Reading a Designed Interface One Replacement at a Time

The target was a histidine phosphatase family protein from Dermacoccus, and the sequence used here may be one domain of it.

Target sequence: MSENVRRLVLLRHATAEPDGREGDESRELTAHGLDEAARAGEWLRENDLLGEAVLCSPAARTRQTWAAIQEATGHGVLITMEPAIYEADVDSLLSVVRDLDATAPEAQTAVIVGHAPGIPALAYELVAGAGDAGDLETLTRGFVPASAAVVAFEGGWGDVARGAGDLLDVRAGGL

The binder was a 73-residue miniprotein.

Starting binder sequence: DDFDLDVDDDDEFDIEVFINGRLIPIKPVPASVLKASGVPLSLIKKMLHNGLMGPIEVDGERQIITQIRRIKQ

This is the structural model for those sequences.
Amino acid sequence: MSENVRRLVLLRHATAEPDGREGDESRELTAHGLDEAARAGEWLRENDLLGEAVLCSPAARTRQTWAAIQEATGHGVLITMEPAIYEADVDSLLSVVRDLDATAPEAQTAVIVGHAPGIPALAYELVAGAGDAGDLETLTRGFVPASAAVVAFEGGWGDVARGAGDLLDVRAGGL
Amino acid sequence: DDFDLDVDDDDEFDIEVFINGRLIPIKPVPASVLKASGVPLSLIKKMLHNGLMGPIEVDGERQIITQIRRIKQ
Repeated sequence: MSENVRRLVLLRHATAEPDGREGDESRELTAHGLDEAARAGEWLRENDLLGEAVLCSPAARTRQTWAAIQEATGHGVLITMEPAIYEADVDSLLSVVRDLDATAPEAQTAVIVGHAPGIPALAYELVAGAGDAGDLETLTRGFVPASAAVVAFEGGWGDVARGAGDLLDVRAGGL
Repeated sequence: DDFDLDVDDDDEFDIEVFINGRLIPIKPVPASVLKASGVPLSLIKKMLHNGLMGPIEVDGERQIITQIRRIKQ
């Protein structure tokens, strides 16, 4: 294996309506949220972070977030709806990431589309609270809808663990 | 590997597409209609197997399917 550094993109869904017709899982993006998602997608494209493996929570707001990204960027990968991501805690998200070793072992970049607080909490724990001070501030106090964190790992997806990652970047949403 | 799912022309699906920012349900859609619109059986099988969302080409137009589910019966 000649490439041994992988990138994990941890993306929070864009701004959603406060209520859904059929409960929380059915809450949809606002019009503003759709614009946020498209801009996040453009940022991901500019930085070659759209990925070869994309796992998405089945909630309407996460499905719409990635659909808006696909529309804006033309990114053509099929993605997996992963129920374990829906409002998941850190341990559940970590298990989802590690399972990429079985399902997409050759992916160099993977994207998880999920929810707060789990998404920013996972990013923080993967890097053991280390990184650029501004990025850490965004993770802990400013990880608004459509924010993304980028964490690098050496080795395979099965080697992903708390404290094993390097924080490459954090993009604050709303832009 | 090909996914080992039997899909025949009478199978029906609930489909959700992303159009102008909205999630639009299309129910029911027979397999025969998808095939006639240029959606390969292999792609239908992949979407069902993975619970996939993704771009497909339907009658020369790009569509983003955000859910697909086989209707039981």

Every structure described here, and every gain, loss or tie, was computed rather than measured at the bench.

The first candidate carried Gly51Phe/Leu52Tyr. In the starting design, binder Gly51 sat in a loop and paired backbone to backbone with target Met81. Its neighbor Leu52, at the start of a strand, packed against target Leu78 and Ile79. The pair was predicted to impair binding, so the starting design stayed the working design. Phe51 did rest on Met81, but its backbone now paired with Ile79 instead, and Tyr52 covered Val77 and Leu78. Elsewhere, Met53 lost its packing on Met81, Pro55 its packing on Gly76, and Arg62 its hydrogen bond to the backbone of Gln70. Two bulky aromatic rings side by side may have been too large for this edge, though the candidate could not say which one mattered more.

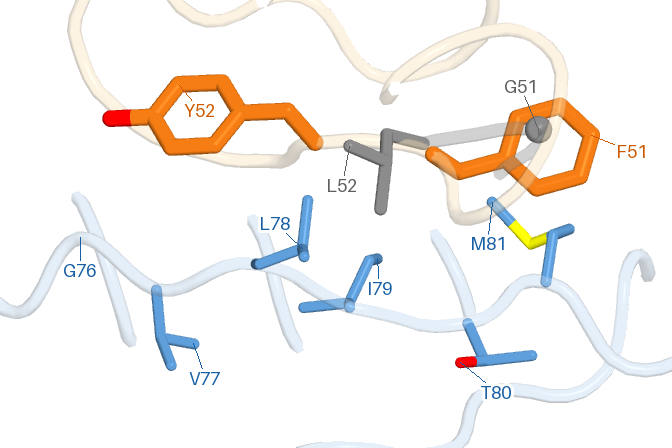
Close-up of Gly51Phe/Leu52Tyr, with the old side chains in gray, the new ones in orange and target residues Gly76, Val77, Leu78, Ile79, Thr80 and Met81 in blue. The close-ups each come from a single predicted structure, whose polar contacts are dashed; the discussion ignores those that don't recur across predictions.

Next came Leu43Arg/Met53Asn. Binder Leu43, on the second helix, only grazed target Leu78. Met53, in the third strand, was far busier: its side chain lay against Arg63, Ala67, Ile79 and Met81, while its backbone paired with Ile79. The predicted effect was neutral, and the working design was kept. Asn53 held the backbone pairing and still touched Ile79 and Met81, but it lost Arg63 and Ala67. Arg43 packed on Leu78, and binder Arg62 gained hydrogen bonds to the backbone of Gly74 and His75. Those gains may have offset the smaller, more polar side chain at 53, but the two replacements were never separated.

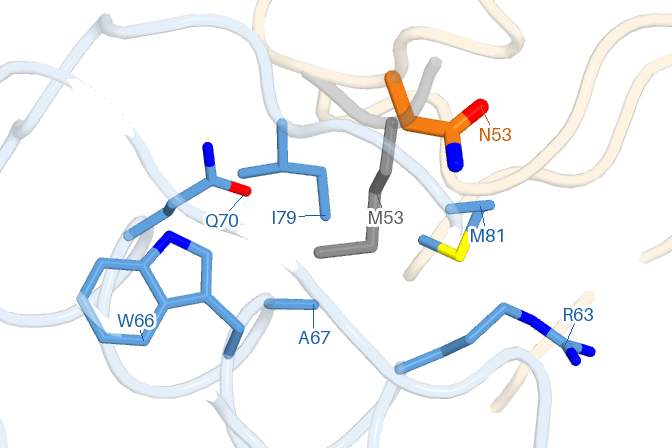
Close-up of Met53Asn, with target residues Arg63, Trp66, Ala67, Gln70, Ile79 and Met81.

The third candidate was Thr66Ser/Gln67Tyr, both in the binder's last strand. Thr66 lay at the fringe of target Arg63, Ala67 and Met81, and Gln67 just reached Arg63. This candidate ranked lower than the working design, which did not change. Tyr67 found a new surface on Met81, yet Leu52 lost Leu78 and Met53 lost Met81. One reading is that the large ring took space on Met81 that Met53 had been using. Ser66 kept only a faint contact with Arg63, and its share of the loss is unknown.

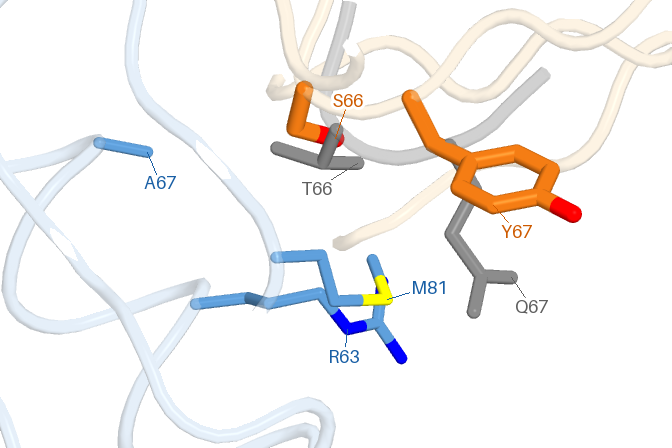
Close-up of Thr66Ser/Gln67Tyr, with target residues Arg63, Ala67 and Met81.

Then a single replacement, Glu16Lys. Binder Glu16, in the first strand, formed a salt bridge with target Arg63, a negative charge meeting a positive one. The predicted effect was negative, and Glu16 stayed in the working design. Lys16 made no lasting contact with the target. Like charges repel, so a lysine facing Arg63 was probably a poor match. Binder Lys46 picked up packing on Thr80, but Arg62 lost its hydrogen bond to the backbone of Gln70.

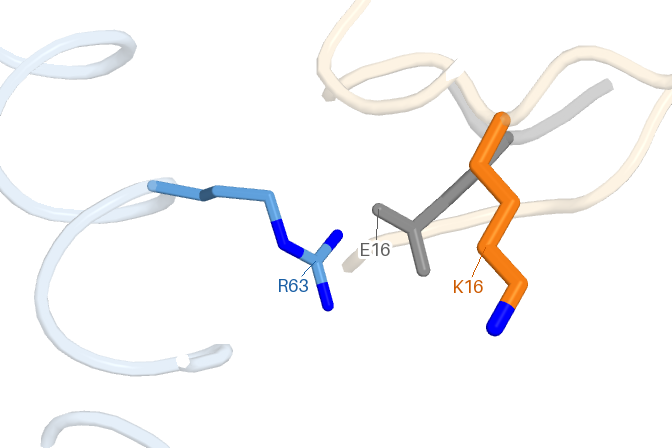
Close-up of Glu16Lys, with target residue Arg63.

Position 16 returned in Glu16Asp/Ile64Ala. Asp keeps the negative charge on a shorter side chain. Binder Ile64, in the last strand, packed against target Ala67, Gln70 and Glu71, and Ala would leave much less surface there. The pair was predicted to diminish binding severely, and the working design stood. The model could not place this candidate on the target with any certainty, so its new contacts cannot be read. Lost reach at 16 and lost bulk at 64 are both plausible causes, and nothing here divides the blame.

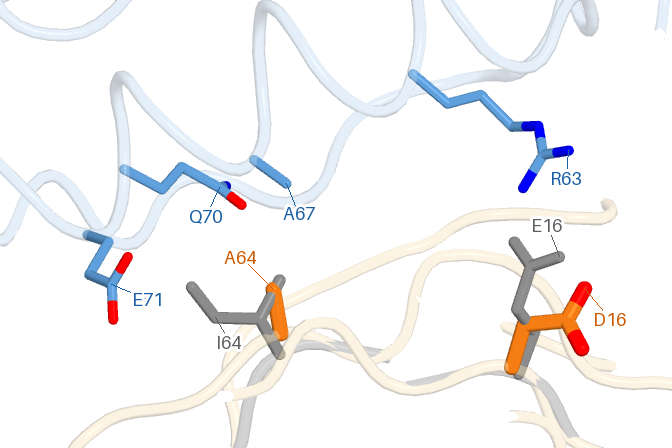
Close-up of Glu16Asp/Ile64Ala, with target residues Arg63, Ala67, Gln70 and Glu71.

Gly21Leu tested a loop residue. Gly21 had no side chain to offer; its contribution was a hydrogen bond from its own backbone to target Gln64. This candidate ranked far lower, and Gly21 was retained. Once again the predicted placement was too uncertain to interpret. Leucine brings a bulky side chain to a spot where glycine had none, and crowding is a reasonable suspicion, though no contact confirmed it.

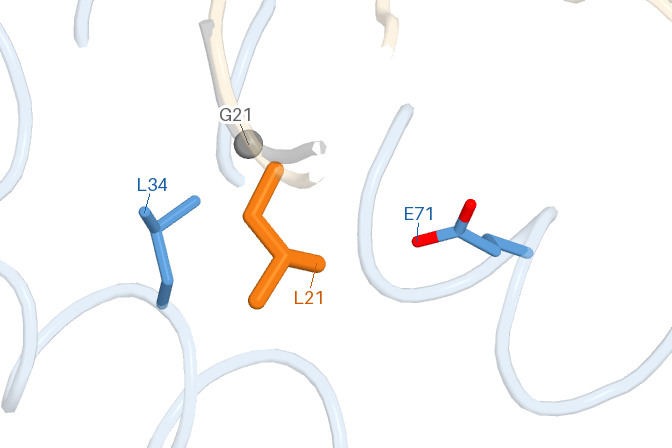
Close-up of Gly21Leu, with target residues Leu34 and Glu71.

Arg22Ser/Thr66Trp followed. Binder Arg22, in the second strand, made only slight contact with target Gln64, and Thr66 again sat at the edge of Arg63, Ala67 and Met81. The predicted effect was strongly negative, and neither replacement was adopted. No dependable arrangement against the target emerged. Tryptophan is much larger than threonine and may not have fitted at 66, but the loss of arginine's charge at 22 could also have contributed.

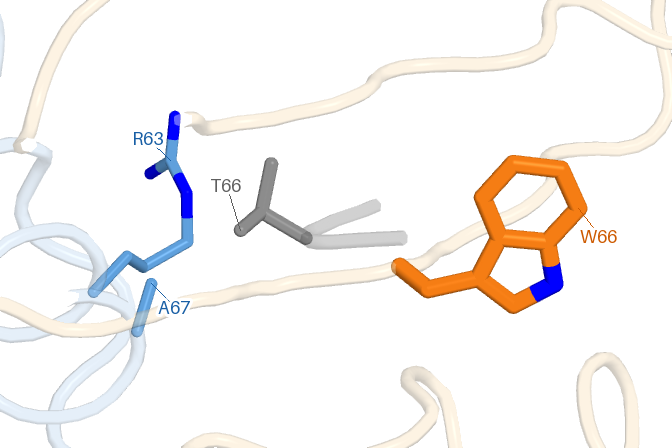
Close-up of Thr66Trp, with the variant laid onto the earlier design's pose and target residues Arg63 and Ala67 shown.

The next candidate, Phe18Trp, exchanged one aromatic residue for a larger one. Binder Phe18, in the first strand, packed on target Leu34, Gln64, Ala67, Ala68 and Glu71, the broadest set of contacts in the starting design. The replacement was predicted to impair binding, so Phe18 remained. That was instructive, because Trp18 kept all five contacts and added a hydrogen bond to Glu71. The visible cost was elsewhere: Ile64 lost its packing on Ala67. Perhaps the larger ring system crowded its neighbor.

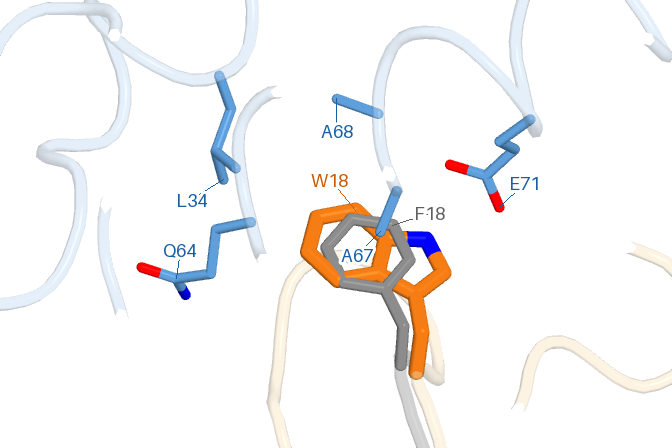
Close-up of Phe18Trp, with target residues Leu34, Gln64, Ala67, Ala68 and Glu71.

Phe18Gln/Met53Ser took the same position in the opposite direction. Phe18 still had its five packing partners, and Met53 still covered Arg63, Ala67, Ile79 and Met81 while pairing its backbone with Ile79. The candidate ranked lower, and the working design went forward unchanged. Gln18 made a hydrogen bond to the backbone of Gln64 but packed only on Gln64 and Ala67. Ser53 kept the backbone pairing and lost all the side-chain packing. Arg62 gained a hydrogen bond to the backbone of His75. Two greasy side chains had been traded for smaller or more polar ones, and the lost packing probably outweighed the new polar contacts.

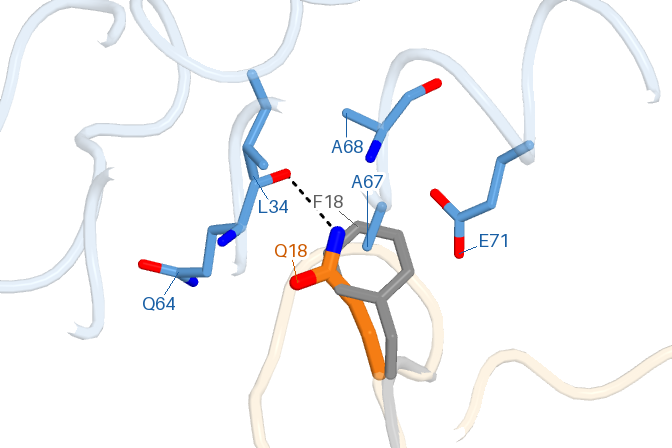
Close-up of Phe18Gln, with target residues Leu34, Gln64, Ala67, Ala68 and Glu71.

Arg22Gln/Gly54Phe paired two lightly engaged positions. Arg22 skimmed target Gln64, and Gly54, in the third strand, came near Gln70 and Leu78. The predicted effect was negative, and both original residues were kept. Gln22 touched Gln64 as lightly as before, and Phe54 gained no real packing of its own. Meanwhile Phe18 lost Glu71, Pro55 lost Gly76, and Arg62 lost the backbone of Gln70. A large ring replacing glycine at 54 may have disturbed its surroundings, but the effect of Gln22 was not isolated.

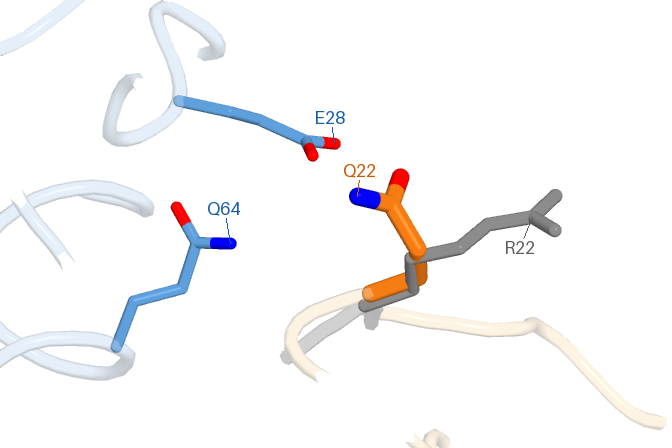
Close-up of Arg22Gln, with target residues Glu28 and Gln64.

Asp14Glu/Lys27Arg moved away from the contact surface. Neither binder Asp14, in the first strand, nor Lys27, in a loop, had a steady contact with the target, and both replacements preserved charge. The pair was predicted to improve binding, and it became part of the working design. Glu14 and Arg27 touched the target no more than their predecessors had, so the contacts do not explain the gain.

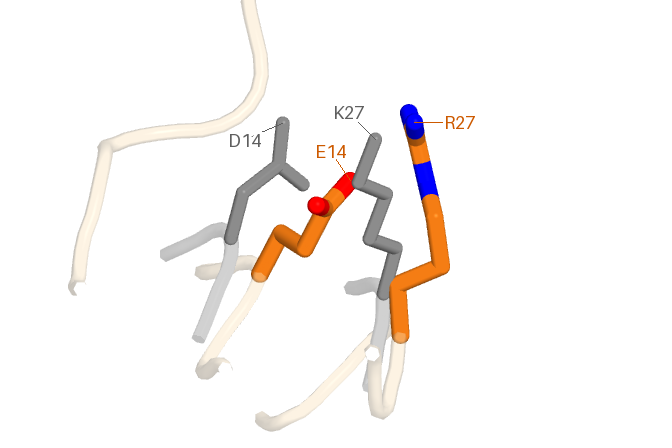
Close-up of Asp14Glu/Lys27Arg, with no target residue close enough to be drawn.

On that new background came Gln63Lys/Gln67Asn, in the last strand. Gln63 had no steady target contact, and Gln67 just met Arg63. This candidate ranked higher, and both replacements were carried forward. Lys63 still made no steady contact, while Asn67 lightly met both Arg63 and Met81. That is a small change, too small to account for the result with confidence. Asn67 was at least compact, unlike the tyrosine tried there earlier.

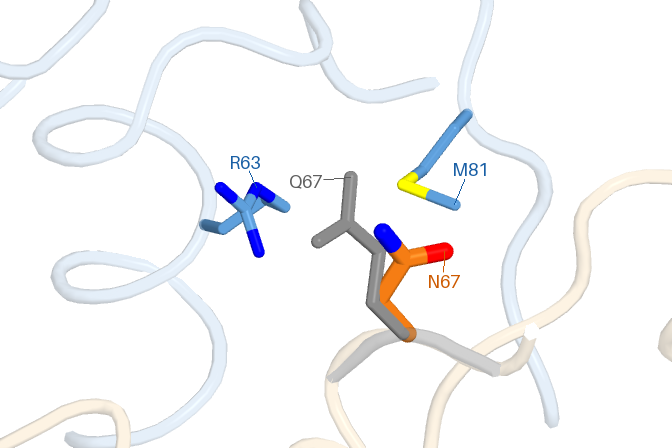
Close-up of Gln67Asn, with target residues Arg63 and Met81.

Glu16Ile went back to the salt bridge with target Arg63, this time offering a greasy side chain with no charge. It was predicted to diminish binding by a wide margin, and the working design kept Glu16. Ile16 only brushed Arg63. Binder Thr66 gained a hydrogen bond to the same arginine, which evidently did not compensate. An uncharged, nonpolar side chain cannot answer a positive charge, and that is the likely reason.

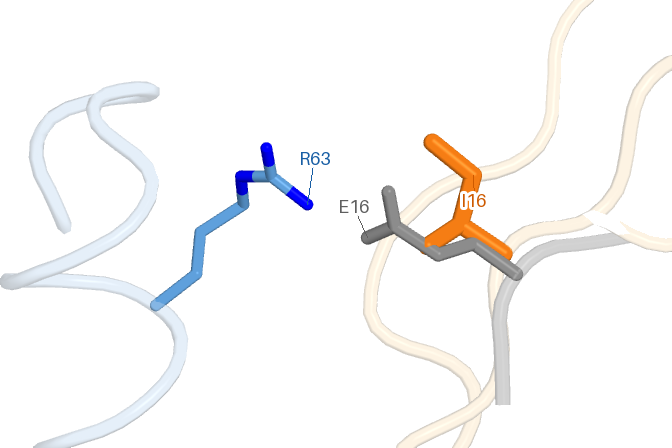
Close-up of Glu16Ile, with target residue Arg63.

Glu16Gln asked a finer question. Glutamine is close to glutamate in size and remains polar, but it lacks the negative charge that formed the salt bridge with Arg63. The predicted effect was again strongly negative, and Glu16 stayed. Gln16 did form a hydrogen bond to Arg63, and Leu52 lost packing on Thr80. With size and polarity largely preserved, the missing charge is the simplest explanation.

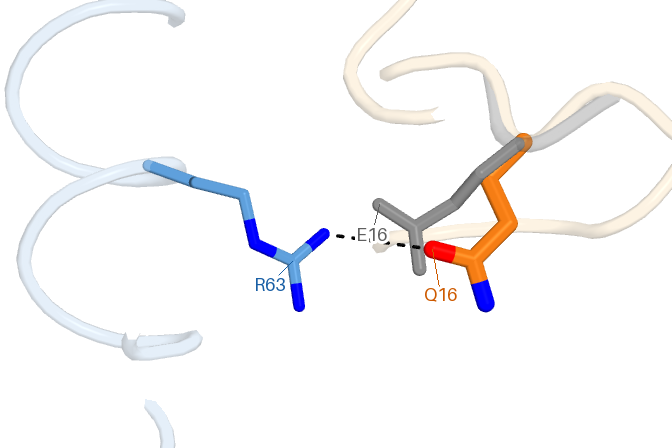
Close-up of Glu16Gln, with target residue Arg63.

Gly51Arg revisited the loop position where phenylalanine had been tried. Gly51 still paired backbone to backbone with target Met81. Arginine was predicted to boost binding, and it joined the working design. Arg51 preserved that pairing, added a side-chain hydrogen bond to the backbone of Met81, and packed on Met81 and Pro83. Binder Met47 also gained packing on Leu78. A long, polar side chain probably helped by adding contacts without giving up the original one.

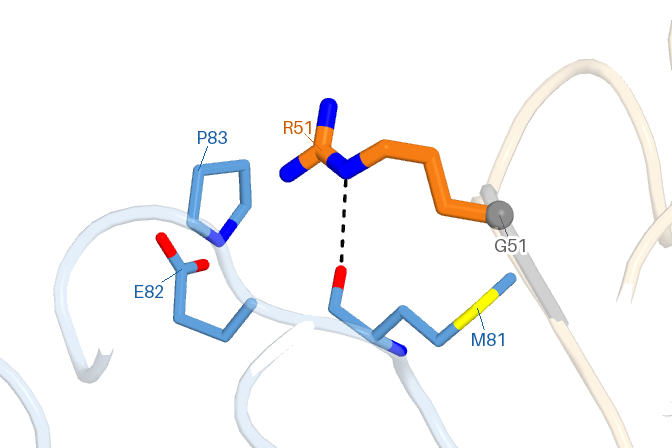
Close-up of Gly51Arg, with target residues Met81, Glu82 and Pro83.

The last candidate was Leu43Ile/Arg62Gly. Leu43 still grazed target Leu78. Arg62, in the fourth strand, now made hydrogen bonds to the backbone of Gln70 and His75 and packed on Gly74. The pair was predicted to impair binding greatly, and it was not adopted. The model gave no trustworthy placement. Glycine removes the whole arginine side chain and its contacts, a likely source of the loss, although Leu43Ile came with it.

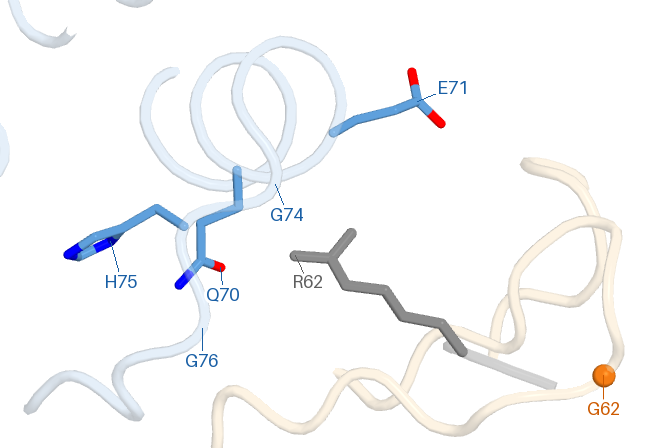
Close-up of Arg62Gly, with the variant laid onto the earlier design's pose and target residues Gln70, Glu71, Gly74, His75 and Gly76 shown.

The overall best was therefore the working design that took in Gly51Arg, together with Asp14Glu, Lys27Arg, Gln63Lys and Gln67Asn. It ranked far higher than the starting design.

Final binder sequence: DDFDLDVDDDDEFEIEVFINGRLIPIRPVPASVLKASGVPLSLIKKMLHNRLMGPIEVDGERKIITNIRRIKQ

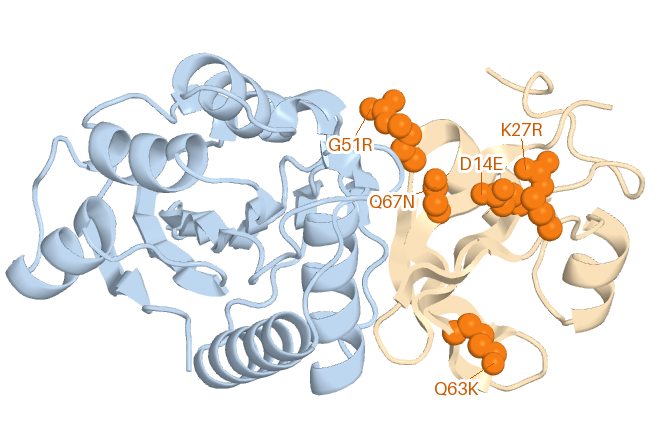
The whole final complex, with the target in pale blue, the binder in pale orange and the side chains that differ from the start as orange spheres.

What, then, did this target want from a binder? The predictions favored glutamate at 16, facing target Arg63. Lysine, isoleucine and glutamine each ranked lower on their own, and a hydrogen bond without the charge was not enough. At 18 they favored phenylalanine, packed among Leu34, Gln64, Ala67, Ala68 and Glu71; tryptophan ranked lower even with those contacts intact, and glutamine did so alongside a change at 53.

Along the stretch from Leu78 to Pro83, the predictions favored arginine at 51, where it kept the backbone pairing with Met81 and added to it. Leu52 and Met53 supplied greasy packing nearby, although asparagine at 53 was tolerated in company with Leu43Arg. Arg62, reaching the backbone of Gln70 and His75, and Ile64, packing on Ala67, Gln70 and Glu71, looked worth keeping, but each was tested only in a pair.

As for what to avoid, the predictions spoke clearly against leucine at Gly21. They advised caution about large aromatic residues at 51, 54, 66 and 67, all of which were tried only in combination. And the gains from the pairs at 14 and 27 and at 63 and 67 were a reminder that some predicted improvements came without a contact to explain them.